# Reading a minibinder's interface with a c-type cytochrome

The target was a c-type cytochrome from Sphingomonas sp., or possibly one domain of it: MRAVPLVAFMLASFTAPALASPDGKTIYARCAACHLPTGTGVPGAFPAFDGDFKRLLANPAGRRYLALVVIHGVSGTLTVDAKTYRGAMPPQQLDDAGVANVLNFIATGFAKAGKTYKPFTPAEVTRIRASGATLNSSAVAALHPLAGGN

The starting design was a 93-residue minibinder: ESYFERIVREAEEFAKDGEPFAIGFNIDALLNDNEDLFDSNSWGFLMYLPKKENVHFFFKDKDGKVRKLTVKAKEGSFKEIFRKKAEEAKKYL

Co-folded model of the target and the binder:
Amino acid sequence: MRAVPLVAFMLASFTAPALASPDGKTIYARCAACHLPTGTGVPGAFPAFDGDFKRLLANPAGRRYLALVVIHGVSGTLTVDAKTYRGAMPPQQLDDAGVANVLNFIATGFAKAGKTYKPFTPAEVTRIRASGATLNSSAVAALHPLAGGN
Amino acid sequence: ESYFERIVREAEEFAKDGEPFAIGFNIDALLNDNEDLFDSNSWGFLMYLPKKENVHFFFKDKDGKVRKLTVKAKEGSFKEIFRKKAEEAKKYL
Repeated sequence: MRAVPLVAFMLASFTAPALASPDGKTIYARCAACHLPTGTGVPGAFPAFDGDFKRLLANPAGRRYLALVVIHGVSGTLTVDAKTYRGAMPPQQLDDAGVANVLNFIATGFAKAGKTYKPFTPAEVTRIRASGATLNSSAVAALHPLAGGN
Repeated sequence: ESYFERIVREAEEFAKDGEPFAIGFNIDALLNDNEDLFDSNSWGFLMYLPKKENVHFFFKDKDGKVRKLTVKAKEGSFKEIFRKKAEEAKKYL
């Protein structure tokens, strides 16, 4: 009787961790160069997030505008909380989860969005990105007043 | 149009009105003309103050300190100012 040893070949499953998007606080570190760590911005140069941003979160056109600002940047002249802002914010190279994460961080941390706030999801950002795929930063600026920005 | 060329063109367009403006940018993306570098922490901005004819270049250094470089607008074109000040700023990144 020849016993053949069954050498169990243990495949070590090296599951590479899925590349997750950074959390919103981590992403915001790049935004803080202009908008500051406090989200207060620089009056006349870079808007704060505690007024107009909060109002834009309250409607679908405003949410679309905010996501497109992160995706494509914004360039031109805006009125934000009764102040004029002239210049350009560059586009951010973020995936849909990254865009959602940073907007949700700003919404809860600086805009003080309440318990009824519906977070951005990656799926919502995917739809918004597709809807605005051909917009440049100047075209994004034109959406601000249409979304009720002031 | 490259990233560097776009930033220069935007600054020139805003300057025509004789009013203050601010432009944010990624220093590494600007110097390398490569928007794939936008996820780096080398962000800065330029402020133009026409009444004093000042251009202020602001950025955070590697320690998180805000640094300011100032030139008179008459010392060069925006193209020269962006290139020279972005190169100077990189020494702190």

## The site

All structures here were computed, and every effect on binding was a judgment drawn from a structure predictor's rating of the interface, with nothing measured.

In the starting model, the binder's first strand paired with the target strand running from Arg86 to Ala88, through backbone hydrogen bonds from binder Ala22 and Gly24. Binder Phe14, Glu19, Pro20 and Phe21 gathered around target Arg86, which also formed a salt bridge with binder Asp17. On the binder's second strand, Phe45 lay against target Cys34 and Phe46, and Trp43 against target Arg30, Pro90 and Gln92.

Each step applied one or more swaps to the incumbent, the best design so far, and was judged against it. Swaps always refer to the binder.

## The binder's first strand and the target's Arg86

Step 1 combined F14D, A22K and F45I, and was predicted to destabilize the complex greatly. No reliable pose emerged. Binder Phe14 had rested on target Gly76, Arg86 and Gly87, and binder Ala22 on target Ala45 and Phe46. Burying charges at such packed positions is usually costly, though the change at binder position 45 may also have mattered.

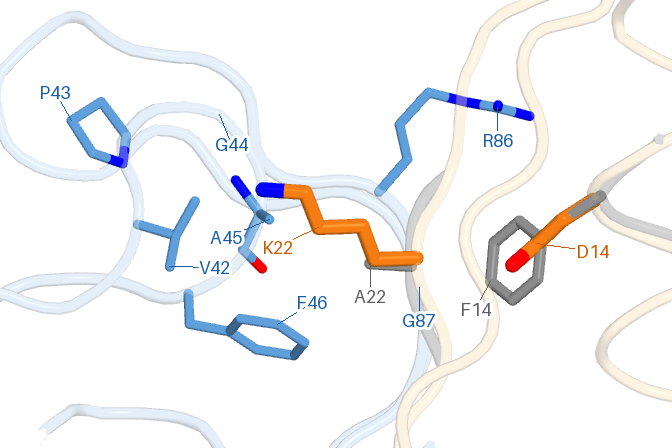
A22K and F14D laid onto the earlier pose, with old side chains gray, new ones orange and target residues, including Ala45, Phe46 and Arg86, blue. In every panel, a dashed line is a polar contact in that particular model; the text follows the consensus of the predictions, so the two can differ.

With A22Y, G24W and F45G, step 2 was far inferior by the score. The binder could not be placed with confidence. Large rings replacing the two small residues that paired with the target strand may have crowded that pairing, while glycine left no side chain to meet target Cys34 and Phe46.

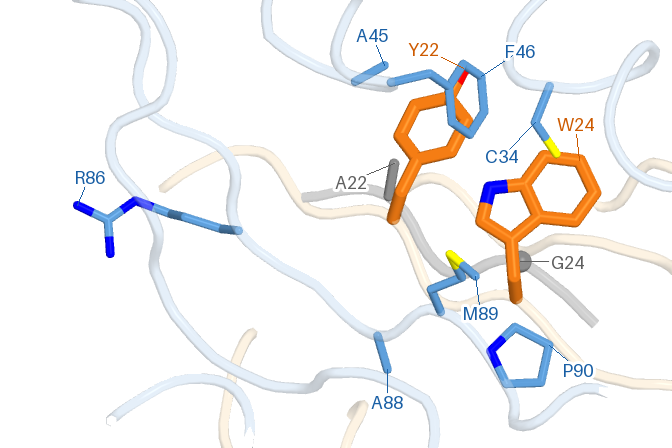
A22Y and G24W beside target Ala45, Phe46, Arg86 and Ala88.

Step 3, E19S with F21M, was expected to reduce affinity sharply. Both original residues had leaned on target Arg86, so losing an acid and an aromatic ring near that cation was a plausible cause. Without a trustworthy pose, the idea could not be checked.

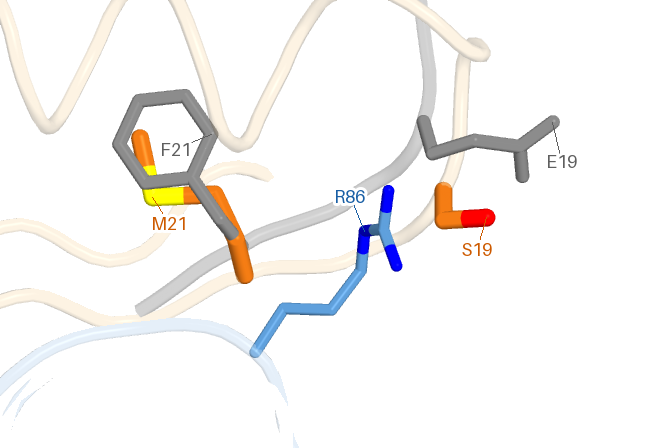
E19S and F21M beside target Arg86.

Step 4 brought D17Y, A22M and W43Y, and was inferior by the score. Binder Met22 preserved alanine's contacts, and binder Tyr43 kept its packing while adding hydrogen bonds to target Pro91 and Gln92. Target Arg86, however, lost its salt bridge and its backbone hydrogen bonds with binder Phe14, Glu19 and Pro20, which probably outweighed those additions.

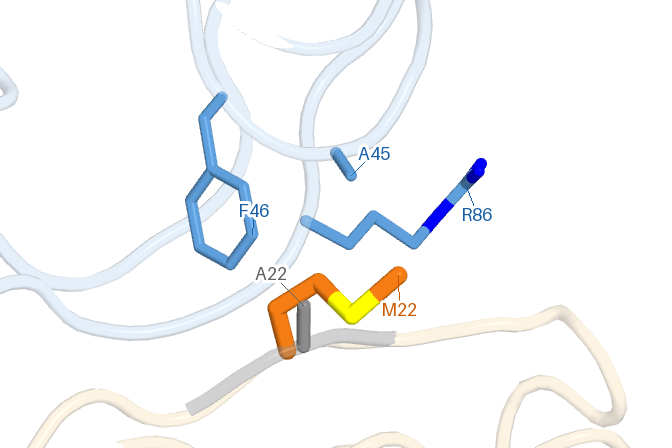
A22M with target Ala45, Phe46 and Arg86.

The lone swap of step 5, L37D, left the score essentially level and was not kept. Neither leucine nor aspartate at this loop position made lasting contact with the target.

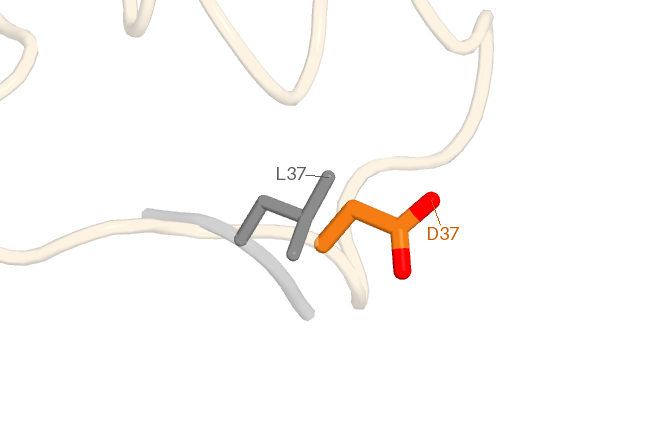
L37D, with no target residue near enough to draw.

F14V and E19D, in step 6, were predicted to destabilize the complex severely. Binder Val14 still met target Arg86 and Gly87 but fell short of Gly76, and binder positions 19 and 20 lost their backbone hydrogen bonds to target Arg86. A loosened grip on that arginine again seemed likely, and new contacts from binder Glu10 and Ile23 did not compensate.

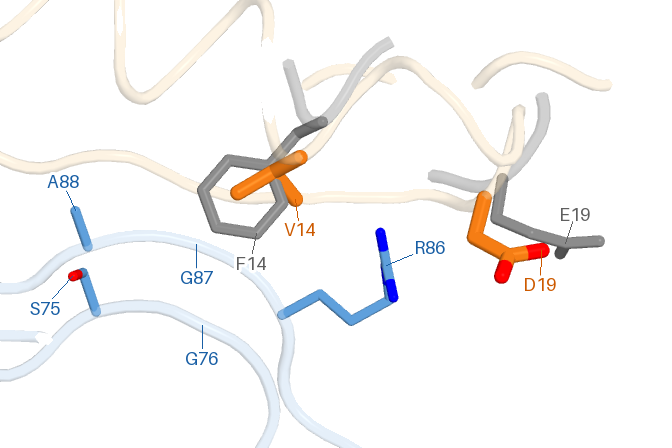
F14V and E19D near target Gly76, Arg86 and Gly87.

## In and around the binder's second strand

Step 7 paired W43Y with K60W and was expected to leave affinity about unchanged. Binder Tyr43 stayed against target Arg30 and Pro90 and hydrogen-bonded to Gln92. On the binder's third strand, Trp60 covered target Ala32, Ala33 and Pro37 and bonded to the Ala33 backbone, where lysine had simply rested on Ala33. The extra contacts brought no clear benefit, and the starting design remained the incumbent.

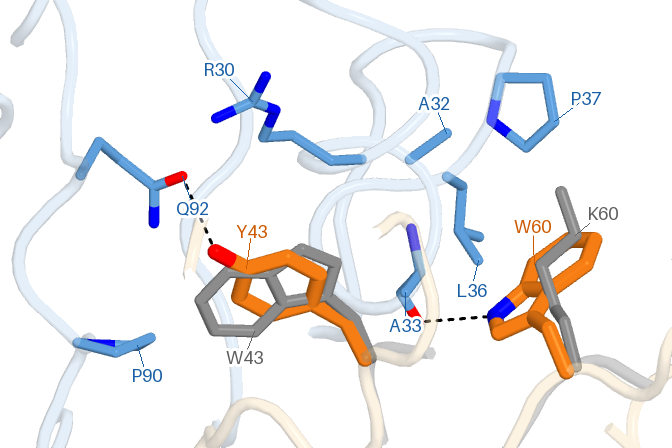
W43Y and K60W with target Arg30, Ala33, Pro37, Pro90 and Gln92.

In step 8, S42G was predicted to stabilize the complex, and the variant became the incumbent. Neither residue held a steady contact with the target, so contacts did not explain the gain. Glycine permits backbone angles that other residues disfavor, and it may have eased the loop leading into the second strand.

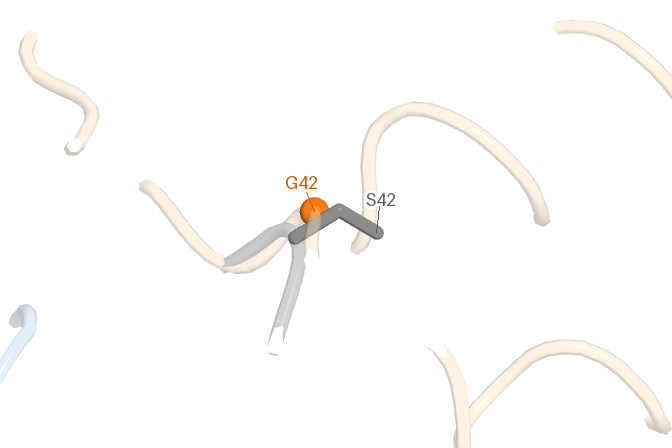
S42G, with no target residue within drawing distance.

Step 9 tried I23V and G44I, which proved far inferior by the score. Binder Val23 still lay on target Ala88, while binder Ile44 lacked glycine's faint touch on target Cys34. Binder Trp43 and Met47 even gained contacts, so the interface offered little explanation. A branched side chain at position 44 may have strained the binder's own packing.

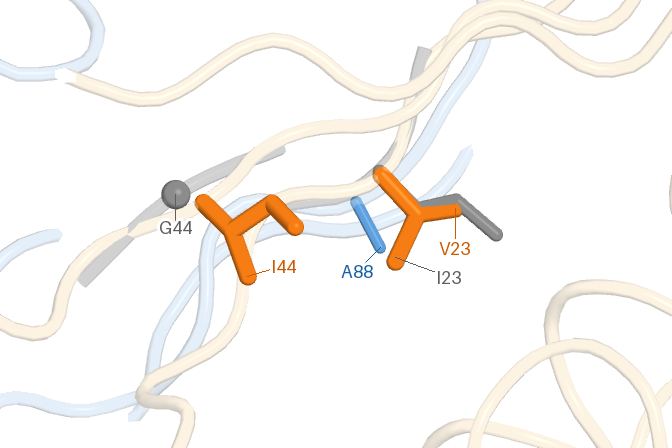
I23V and G44I with target Ala88.

D39S alone, in step 10, was expected to reduce affinity. Binder Asp39 had grazed target Arg30 and Gln93, whereas serine made no persistent contact. Removing a negative charge near the arginine perhaps cost a weak attraction in this incumbent.

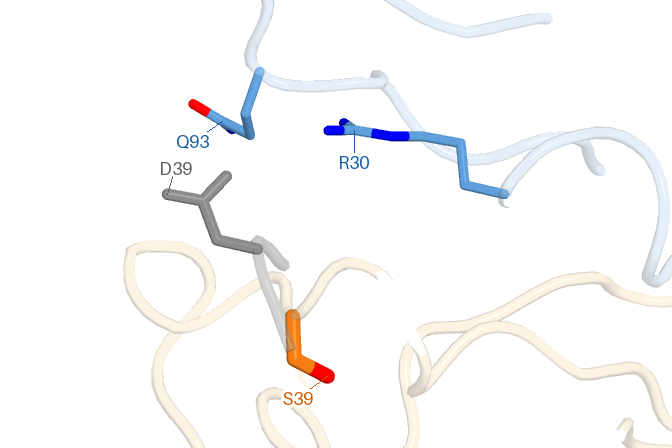
D39S near target Arg30 and Gln93.

## The binder's nonpolar contacts

Step 11 joined F14L, D39S and K60M and was superior by the score, so all three were carried forward. Binder Leu14 kept the backbone bond to target Arg86 but packed only against Gly87, and binder Ser39 just brushed target Arg30. Binder Met60 settled on target Ala33, which lysine had no longer held in the incumbent. Elsewhere, binder Arg6 reached target Pro91, and binder Glu10 moved its hydrogen bond from target Ser75 to Ser137.

Methionine plausibly suited the small nonpolar alanine, but no single swap could be credited. D39S had been unfavorable alone, so its cost was either outweighed or altered in this company.

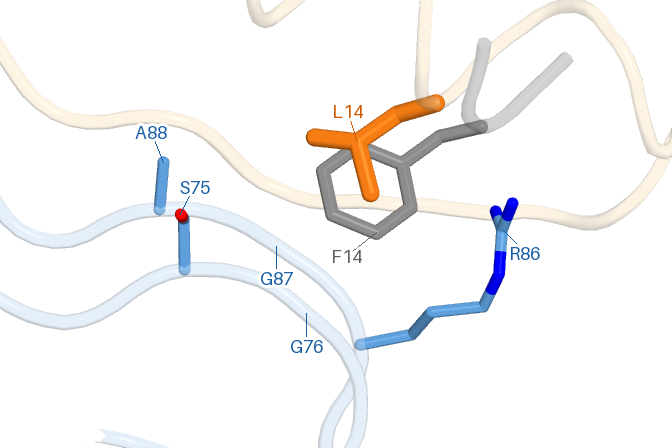
F14L near target Gly76, Arg86 and Gly87.

Y3N, W43Q and F45W made up step 12, which was predicted to destabilize the complex greatly. Binder Gln43 gave up tryptophan's packing on target Arg30 and Gln92 and only skimmed Ala33. Binder Trp45 failed to hold target Cys34 and Phe46, and binder Asn3 lost a marginal contact with target Pro90. Disengaging both aromatic positions of the second strand was the likeliest cause.

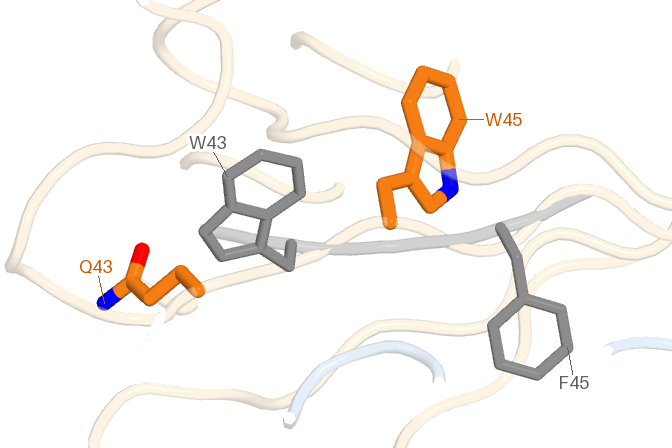
W43Q and F45W, with the old binder laid onto the new pose and no target residue close enough to draw.

Step 13 introduced P20K, E35R and F45L, and was expected to reduce affinity substantially. Binder Lys20 retained the backbone bond to target Arg86, and binder Leu45 still met target Cys34 and Phe46, but binder Arg35 lost glutamate's contact with target Gln93. That modest change hardly explained the drop. Lost proline rigidity, charge reversal or leucine's smaller surface could each have contributed.

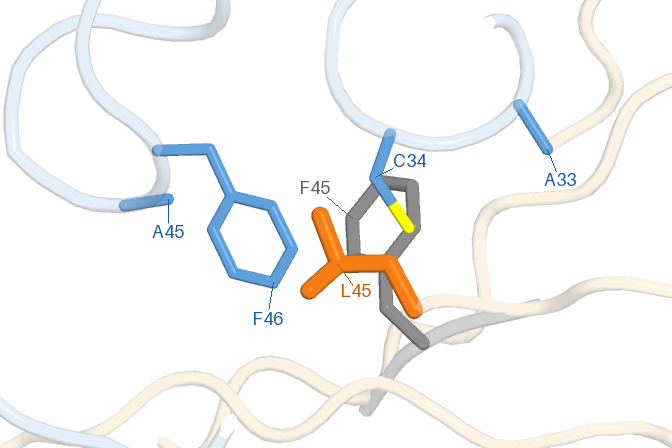
F45L with target Ala33, Cys34, Ala45 and Phe46.

The P20A, A22E and F45A variant of step 14 was inferior by the score. Binder positions 20 and 22 kept their contacts, although a glutamate now lay against the nonpolar target Ala45 and Phe46. Binder Ala45 reached target Phe46 but not Cys34. Binder Arg6, Glu10 and Glu19 also lost contacts, while new packing by binder Phe58 and Val66, on target Phe46 and Leu36 respectively, may have softened the damage.

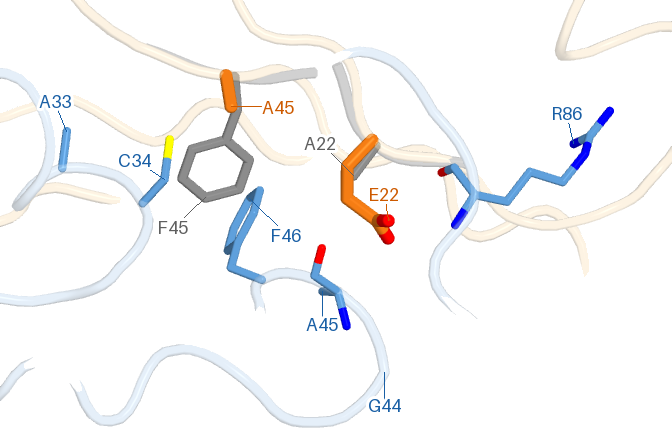
A22E and F45A near target Cys34, Ala45 and Phe46.

## The binder's first helix, loops and strand edge

Step 15, L14F with F38S, was expected to enhance affinity and supplied the next incumbent. The restored binder Phe14 regained target Gly76. Binder Phe38 had by then only grazed target Arg30, whereas Ser38 made backbone hydrogen bonds to target Arg30 and Gln93. Binder Glu35 and Leu37 also gained backbone bonds to that glutamine, and Leu37 packed against target Pro91, although binder Arg6 and Glu10 lost contacts. The smaller residue may have let the loop settle closer, but the two swaps were not tested separately.

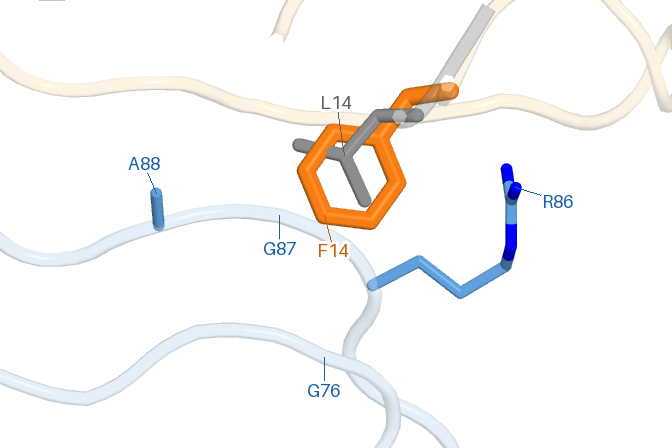
L14F beside target Gly76, Arg86, Gly87 and Ala88.

In step 16, F14N by itself was predicted to destabilize the complex. Asparagine kept the backbone bond to target Arg86 and added another hydrogen bond to it, but gave up the packing on target Gly76 and Gly87. Glycines leave their backbone exposed, and a flat ring apparently suited that surface better than a small polar group.

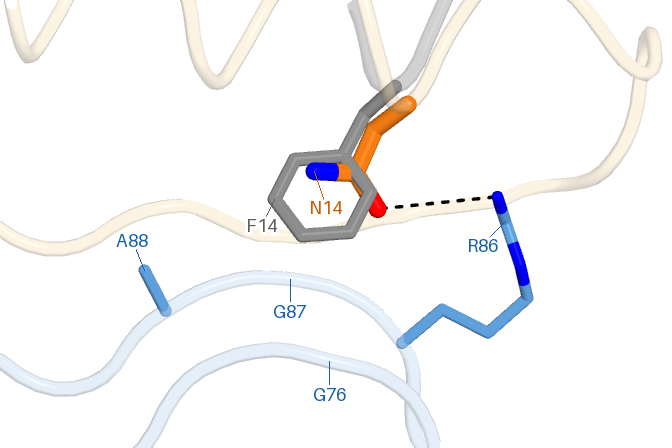
F14N with target Gly76, Arg86 and Gly87.

Step 17 applied A22D, G24I and E35H, and came out far inferior by the score. No dependable pose was found. As in step 2, both strand-pairing residues had been enlarged, suggesting that bulk or charge obstructed the approach to the target strand. Replacing binder Glu35 may also have disturbed the loop beside target Gln93.

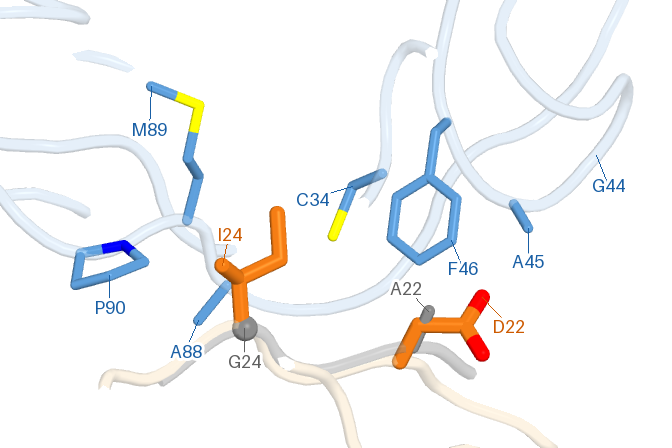
A22D and G24I near target Ala45, Phe46 and Ala88.

E10R, F14L and A22M, in step 18, were expected to reduce affinity steeply. Binder Arg10 packed against target Ser75 and Ala88, where glutamate had scarcely reached Ala88. Binder Leu14 lost target Gly76, and binder Met22 kept alanine's contacts. Since Leu14 had been part of a favorable combination earlier, the contacts did not account for so large a fall. The charge reversal or the bulk at position 22 may have contributed.

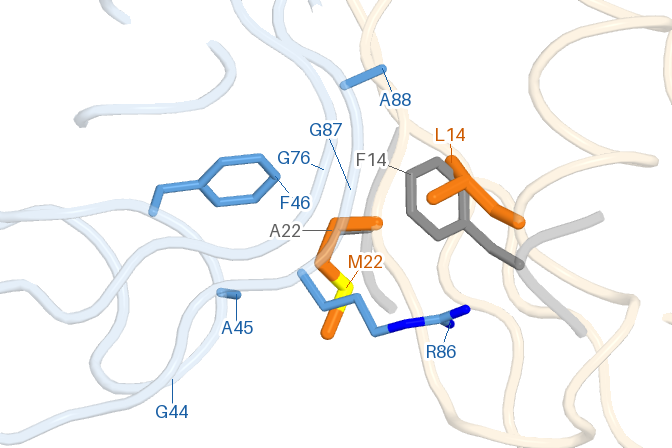
A22M and F14L with target Ala45, Phe46, Gly76 and Gly87.

## The whole interface

The best design overall came from step 15. It carried F38S, D39S, S42G and K60M, and was far superior to the start by the score, with a confidently predicted interface.

Its sequence was: ESYFERIVREAEEFAKDGEPFAIGFNIDALLNDNEDLSSSNGWGFLMYLPKKENVHFFFMDKDGKVRKLTVKAKEGSFKEIFRKKAEEAKKYL

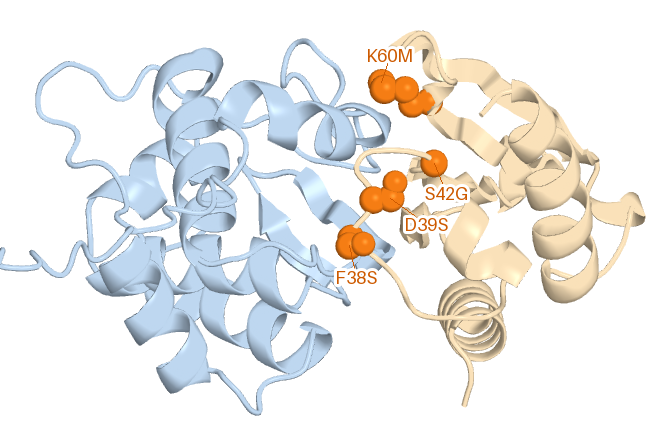
The final complex, with the target pale blue, the binder pale orange and the side chains that differ from the start as orange spheres.

The predictions favored a binder strand paired with target Arg86 to Ala88, with small residues at binder Ala22 and Gly24. Every variant that enlarged them fared worse, though always alongside other swaps. Around target Arg86, the models favored an acid at binder position 17 and an intact Glu19, Pro20 and Phe21 segment. At binder position 14 they favored a sizeable nonpolar side chain, with phenylalanine covering target Gly76 and Gly87.

Across the binder's sheet, the preferred pattern was phenylalanine at 45 against target Cys34 and Phe46, and an aromatic ring at 43 near target Arg30 and Gln92. Binder Met60 beside target Ala33 belonged to a favorable combination. In the binder's loop, the predictions favored glycine at 42 and, with less direct evidence, a small residue at 38 that let the backbone reach target Arg30 and Gln93.

The changes to avoid, by these predictions, were bulk or charge on the strand-pairing residues, replacement of binder Phe45, probably bulk at binder Gly44, and anything that loosened the hydrogen bonds around target Arg86.